# A minibinder on the helical face of a Roseivirga LuxR family regulator

The surface covered by this binder consisted of one exposed helix and an adjoining proline-containing stretch of a LuxR family transcriptional regulator from Roseivirga. Leucines and isoleucines ran along the target helix, with charged side chains beside them. The binder, a 71-residue miniprotein, laid its second and third helices across this face.

Target sequence: METSKGLKIFIVEDELIIAESLKLILKSLGYLCVGTTNSILMAESVIQGGEVDLIILDINLNGKNEGIELGKLCHKKKQSFLYITSYSDRDTVIAAKETKPGGYLNKPFTPQDIMIGIEMATINHSEEDSQLLERAVSHLNLSDREMEVLKCFNSRLLTIEIANELSISTNTVKYHLKNLYSKFDVVSRADFLEKLQTMTKEA

Starting binder sequence: PPKVTKEQQEELKQMYEKAKQWDKEQKGDKKKAIKKFLKAAKELLDNPTDEKKFQNIKMFYDVVKLVLKEN

The two are predicted to dock like this:
Amino acid sequence: METSKGLKIFIVEDELIIAESLKLILKSLGYLCVGTTNSILMAESVIQGGEVDLIILDINLNGKNEGIELGKLCHKKKQSFLYITSYSDRDTVIAAKETKPGGYLNKPFTPQDIMIGIEMATINHSEEDSQLLERAVSHLNLSDREMEVLKCFNSRLLTIEIANELSISTNTVKYHLKNLYSKFDVVSRADFLEKLQTMTKEA
Amino acid sequence: PPKVTKEQQEELKQMYEKAKQWDKEQKGDKKKAIKKFLKAAKELLDNPTDEKKFQNIKMFYDVVKLVLKEN
């Protein structure tokens, strides 16, 4: 089962050679490039669809700073993203920072620059989701272990994956899940995931 | 806009000749990347007016070179 290496990355870049460089780097690092575009409309559709884990976004798309508007949409949709840029004036940098990207990368970039940018961007997304979940369920007085199991479950990990992540037995995971089902008053995995989604939306 | 300098044109010629050697040696996805480099480099050699394009092409060459070393 190949979950962590399957990070789905989409590229928004109008320069063909830069897009090809990114695709080659992503493949060499074990990531999955699910597509590229230079179209604002296509990029918006991808962001709205919510099917990608990270967007690499050129600030200076098509010779304009249209990437910042896409970054605003990413922020609104809680889509993890990072910017790449050739050069930006102070006002552009300030506007870009307000969209809360996972990182910035200058052109030209190396494979290491991209790897670090991706790692930083995906770590920050996980932290925000964890904090939101903690806030949403704070009234339930979950134990530390219950919270750890809940975070893994909310990330769609299976029982055996949770056991591996937390270095505990699958029977111990099932025990904690049973207690969580009781505390959340749910009877199925689907009901539980739906309830978590509703609670994090309201928080 | 800055043009491609004489030194940059010579460097581009050397990268182009090296990539032609790589094209004969490599297969699959690596060969596809090399062919894309060769096309872009040839176009710039034929019309060396865009220094920004040279920088992007050089970056792509360096990426291909690193990928080939990690065979």

All structures here were computed, and every verdict on binding is a prediction from the modelled interface, not a measurement. A script chose the mutations, and each candidate was built on and compared with the template, meaning the best design up to that point.

## Where the binder's two helices met the target helix

The first candidate changed Lys36 to Leu in the binder's second helix, and the modelled interface improved. The lysine had formed a salt bridge with the target's Glu20, but it had also held its positive charge near the target's Lys23. Leucine stayed against Glu20 and reached Leu16 and Ile17 on the same target helix. Covering those nonpolar side chains, perhaps together with relief from the like charge, seems to have been worth more than the salt bridge. Leu36 was carried forward.

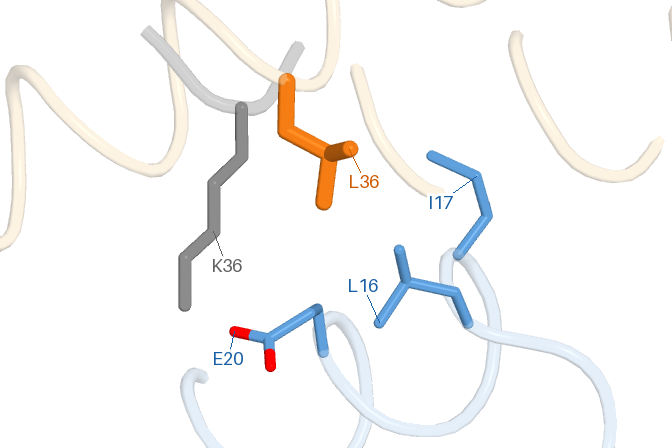
Binder Lys36 to Leu, with the old side chain in gray, the new one in orange, and target residues Leu16, Ile17 and Glu20 in blue. The close-ups each come from a single predicted structure, whose polar contacts are dashed; only those that persist from model to model count as bonds in the text.

Changing Phe60 to Ile, in the binder's third helix, made the interface deteriorate sharply. The phenyl ring had lain across the target's Ile17, Glu20, Ser21 and Leu24, whereas isoleucine reached only Ile17. Isoleucine is also hydrophobic, but it branches close to the backbone and probably could not spread over the same surface. Elsewhere, the binder's Lys32 gained a salt bridge to Glu20 while approaching the like charge of the target's Lys23. The template kept Phe60.

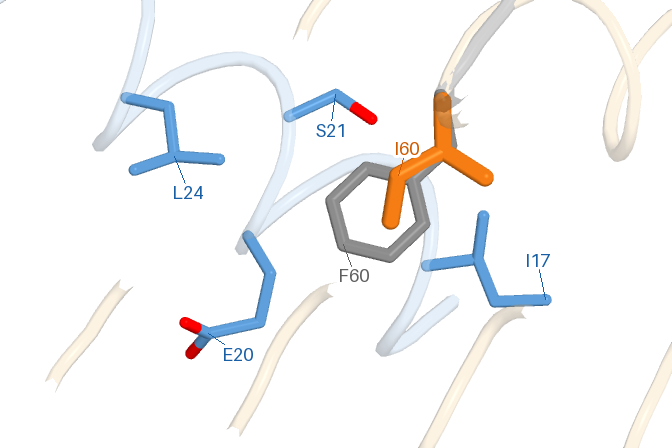
Binder Phe60 to Ile, shown with target residues Ile17, Glu20, Ser21 and Leu24.

Back on the binder's second helix, Leu36 to Arg was strongly disfavored by the calculation. Arginine restored the salt bridge with the target's Glu20 and gave up the contacts with Leu16 and Ile17. Both basic residues at this position had now paired with the glutamate and both had fared worse than leucine, which suggested that the nonpolar patch mattered more than the charge beside it. Leu36 stayed.

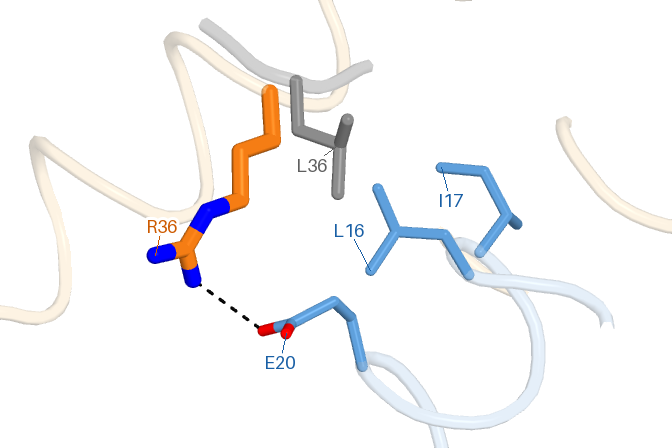
Binder Leu36 to Arg, beside the target's Leu16, Ile17 and Glu20.

The next candidate took the binder's Phe60 to Lys, and the modelled interface was far poorer. No reliable placement of the binder emerged, so there were no new contacts to interpret. A flexible, charged side chain would plausibly be a poor substitute for a ring lying between the target's Ile17 and Leu24, but that inference rests on chemistry alone. The mutation was dropped.

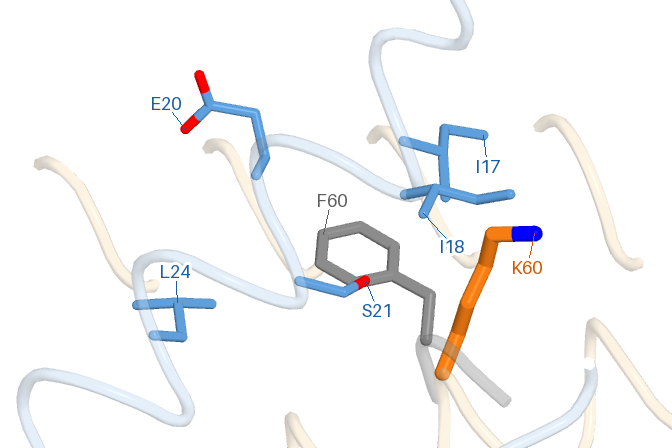
Binder Phe60 to Lys, with the target's Ile17, Ile18, Glu20, Ser21 and Leu24 drawn.

## The early turns of the binder's third helix

With the binder's Asn56 changed to Asp, the interface deteriorated. Asparagine had rested against the target's Ile18, and the similarly shaped aspartate did too, but it brought a negative charge close to Glu15, in the loop leading into the target helix. Repulsion was the likely cost, and a new salt bridge from the binder's Lys53 to Glu15 apparently did not repay it. Asn56 was retained.

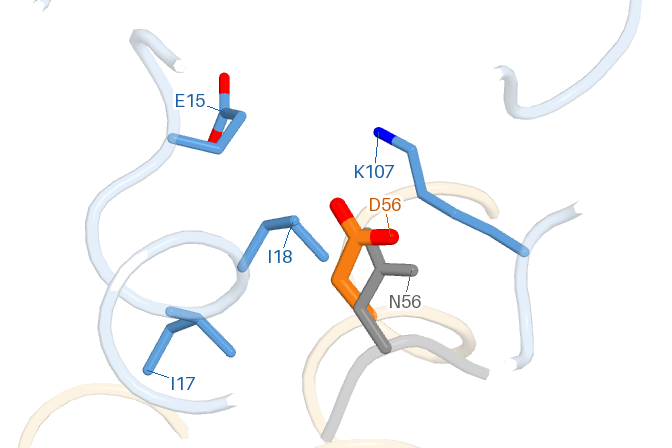
Binder Asn56 to Asp, among target residues Glu15, Ile17, Ile18 and Lys107.

One turn earlier in the binder, Lys52 to Arg was favored by the calculation. Both side chains only grazed the target's Ser86, and the charge was unchanged. Meanwhile the binder's Asp29 lost its salt bridge to the target's Lys27, and Phe60 lost contact with the target's Leu24. These contacts do not explain the gain. Arg52 joined Leu36 in the template.

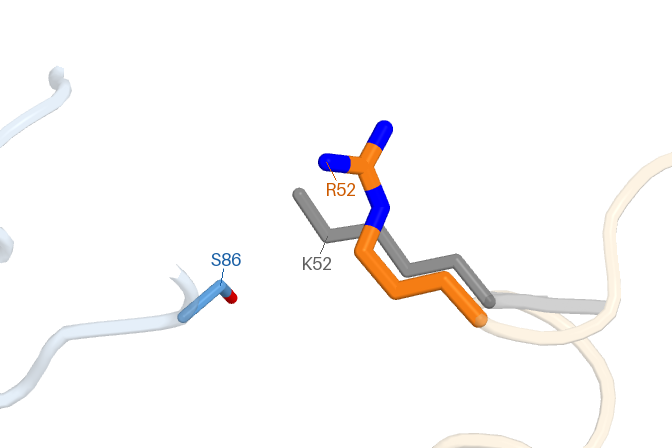
Binder Lys52 to Arg, shown with the target's Ser86.

## The middle of the third helix, opposite the target's Ser21

Enlarging the binder's Phe60 to Trp caused a large deterioration. In the current template, the phenyl ring touched the target's Ile17, Glu20 and Ser21; with tryptophan, the complex could not be modelled with any confidence. The larger indole may not have fitted between the helices, although there was no dependable structure in which to check. The template was left as it was.

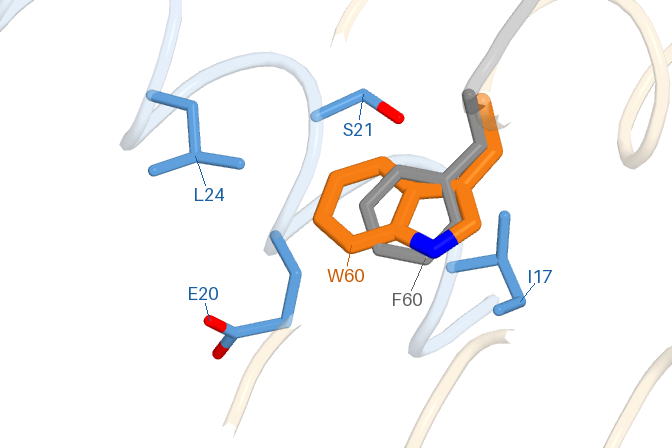
Binder Phe60 to Trp, with target residues Ile17, Glu20, Ser21 and Leu24.

The calculation heavily disfavored Phe60 to Asn. Asparagine still touched the target's Ile17 and made a hydrogen bond to Ser21, but it no longer lay against Glu20. On the binder's second helix, Asp29 recovered its salt bridge to the target's Lys27 and Ala33 met the target's Leu24. A small polar group seemed unable to replace the ring's broad nonpolar surface, even with a hydrogen-bond partner, and the candidate was set aside.

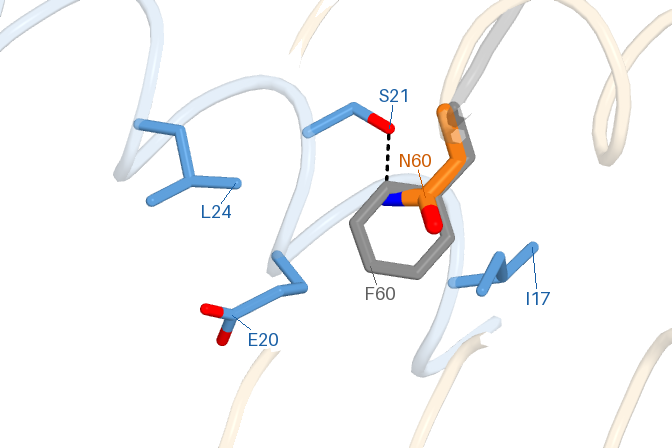
Binder Phe60 to Asn, opposite the target's Ile17, Glu20, Ser21 and Leu24.

Phe60 to Leu left the modelled interface about as good as before. Leucine kept contact with the target's Ile17 and Ser21, though not Glu20. The Asp29 salt bridge and the Ala33 contact appeared here too, and the binder's Met59 touched the target's Ile18. Leucine branches one carbon farther out than isoleucine, which may be why it reached Ser21 where its isomer, on an earlier template, had not. An aromatic ring was evidently not essential, but without a gain the template kept Phe60.

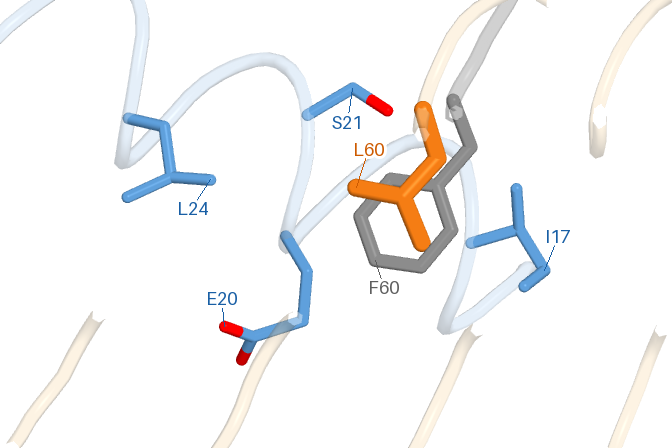
Binder Phe60 to Leu, drawn with Ile17, Glu20, Ser21 and Leu24 of the target.

A turn farther along the binder, Val63 to Phe made the interface much worse. Valine had sat against the target's Leu24 and Ile25. Phenylalanine kept Ile25, lost Leu24, and extended to Ser21, Phe109, Thr110 and Pro111, so it touched more of the target while faring worse. My reading is that the ring was too bulky for the valine's niche and altered how the binder sat. Val63 remained.

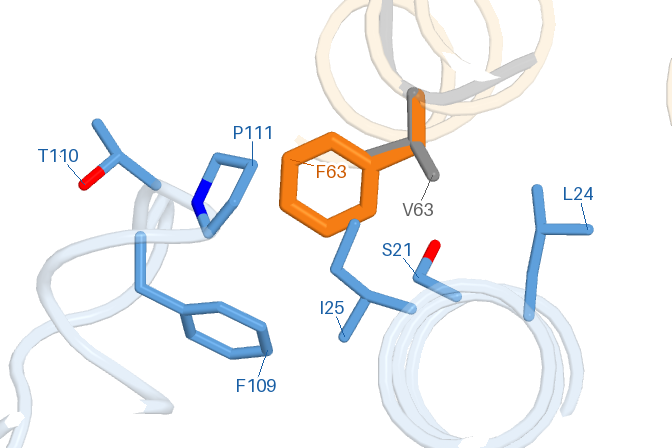
Binder Val63 to Phe, with the old binder laid onto the new pose and target residues Ser21, Leu24, Ile25, Phe109, Thr110 and Pro111 drawn.

The calculation was essentially indifferent to Phe60 to Tyr. Tyrosine preserved the ring's contacts with the target's Ile17, Glu20 and Ser21 and added Leu24, while the binder's Asn56 gained a hydrogen bond to the target's Glu15. The shared six-membered ring presumably did the same work in both residues, with the hydroxyl tolerated but bringing no clear benefit. Phenylalanine stayed in the template.

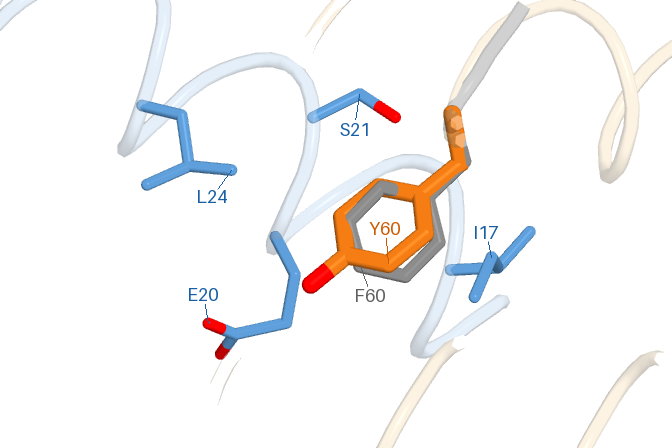
Binder Phe60 to Tyr, alongside target residues Ile17, Glu20, Ser21 and Leu24.

## The binder's C-terminal edge

Shortening Val67 to Ala, late in the binder's third helix, improved the modelled interface. By this stage the valine made only glancing contact with the target's Leu24, and alanine did the same. The visible difference lay a turn away, where the binder's Val63 now also met the target's Ser21. The smaller residue may have let the helix settle closer, and alanine's greater helix propensity may have helped as well. Ala67 entered the template alongside Leu36 and Arg52.

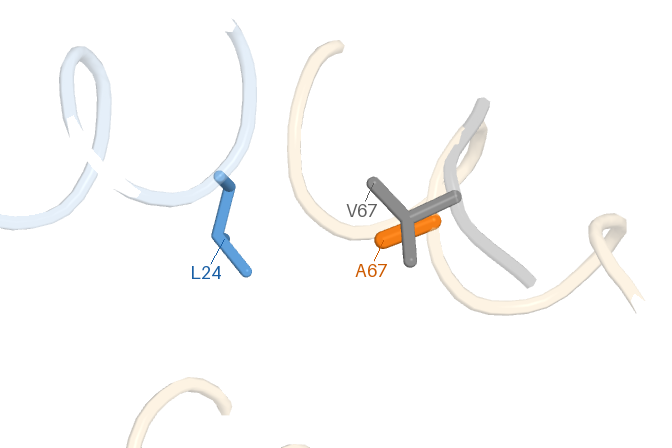
Binder Val67 to Ala, near the target's Leu24.

In the binder's terminal loop, Glu70 to Asn made no appreciable difference. Glutamate had leaned on the target's Ser28, and asparagine found no lasting partner on the target. Since both the contact and the charge could go without a clear penalty, this position probably contributed little. The mutation was not kept.

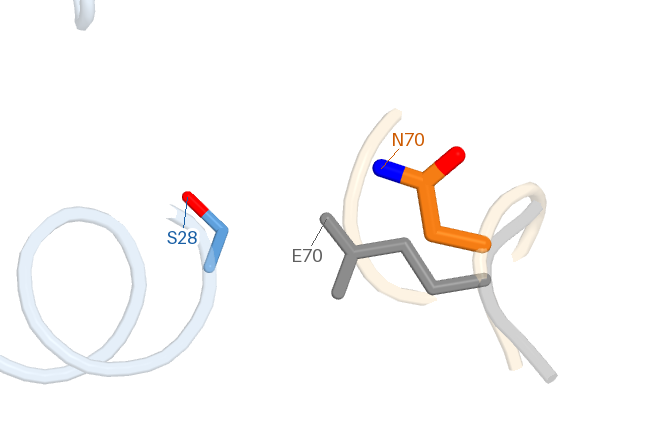
Binder Glu70 to Asn, shown with the target's Ser28.

Glu70 to Ser was neither favored nor disfavored. Serine also let go of the target's Ser28, and the binder's Lys32 no longer sat near the like charge of the target's Lys23. Taken with the asparagine result, this suggested a peripheral position that tolerated polar side chains of different lengths. Glu70 stayed.

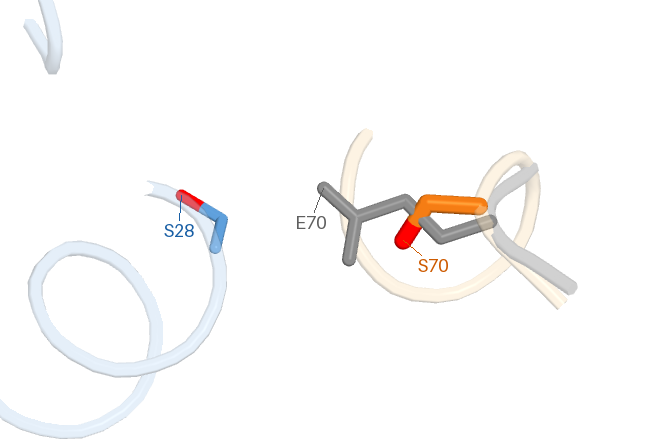
Binder Glu70 to Ser, with Ser28 of the target drawn.

## Beside the target's Pro108 and Phe109

When Met59 was changed to Phe in the binder's third helix, the modelled interface deteriorated badly. Methionine had lain against the target's loop residues Pro108 and Phe109. The new ring kept Phe109 but left Pro108, engaging Ile18, Ser21 and Ile25 on the target helix instead, and the binder's Gln55 lost its own contact with Pro108. A hydrogen bond from the binder's Asn56 to the target's Glu15 and the separation of the binder's Lys32 from the target's Lys23 did not compensate. The slender, flexible methionine probably followed the loop in a way that a rigid ring could not, and it was retained.

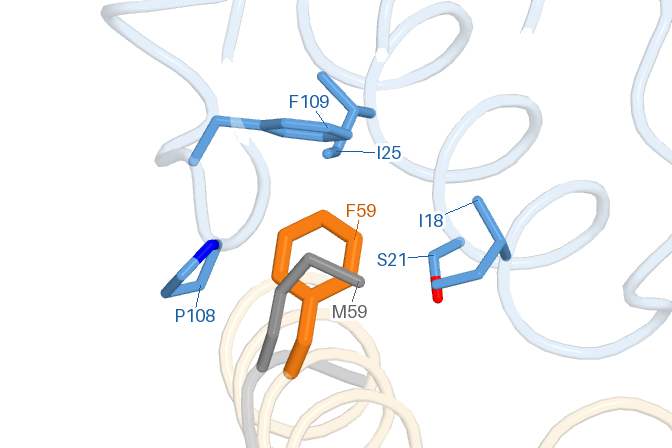
Binder Met59 to Phe, among the target's Ile18, Ser21, Ile25, Pro108 and Phe109.

## The interface as a whole

The best design overall carried Lys36 to Leu, Lys52 to Arg and Val67 to Ala. The calculation favored it over the starting binder by a wide margin, and its interface was predicted with confidence.

Final binder sequence: PPKVTKEQQEELKQMYEKAKQWDKEQKGDKKKAIKLFLKAAKELLDNPTDERKFQNIKMFYDVVKLALKEN

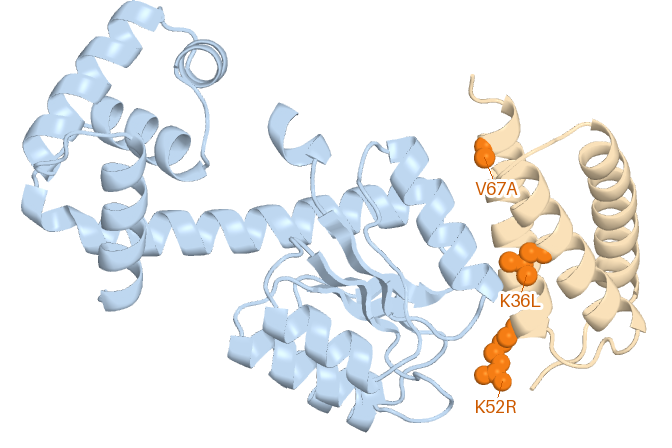
The whole final complex, with the target in pale blue, the binder in pale orange, and the side chains that differ from the start as orange spheres.

The predictions favored a binder that covered the target helix and its neighboring loop with nonpolar side chains of well-matched size, chiefly at binder positions 36, 59, 60 and 63. At position 36 they preferred leucine, reaching the target's Leu16 and Ile17, to a basic residue paired with Glu20. At position 60 they accepted phenylalanine, tyrosine or leucine against the target's Ile17 and Ser21, and strongly disfavored isoleucine, asparagine, lysine and tryptophan. They preferred methionine at 59, against the target's Pro108 and Phe109, and compact valine at 63, against Ser21, Leu24 and Ile25; phenylalanine fared far worse at both.

Around that core, the predictions favored neutral asparagine over aspartate at binder position 56, near the target's Glu15, as well as alanine at 67 and, for reasons the contacts did not reveal, arginine at 52. Position 70 accepted each polar residue tried. The changes to avoid, on these predictions, were charged or small polar residues on the nonpolar patch, an acid beside Glu15, and bulky substitutions in the core, even ones that touched more of the target.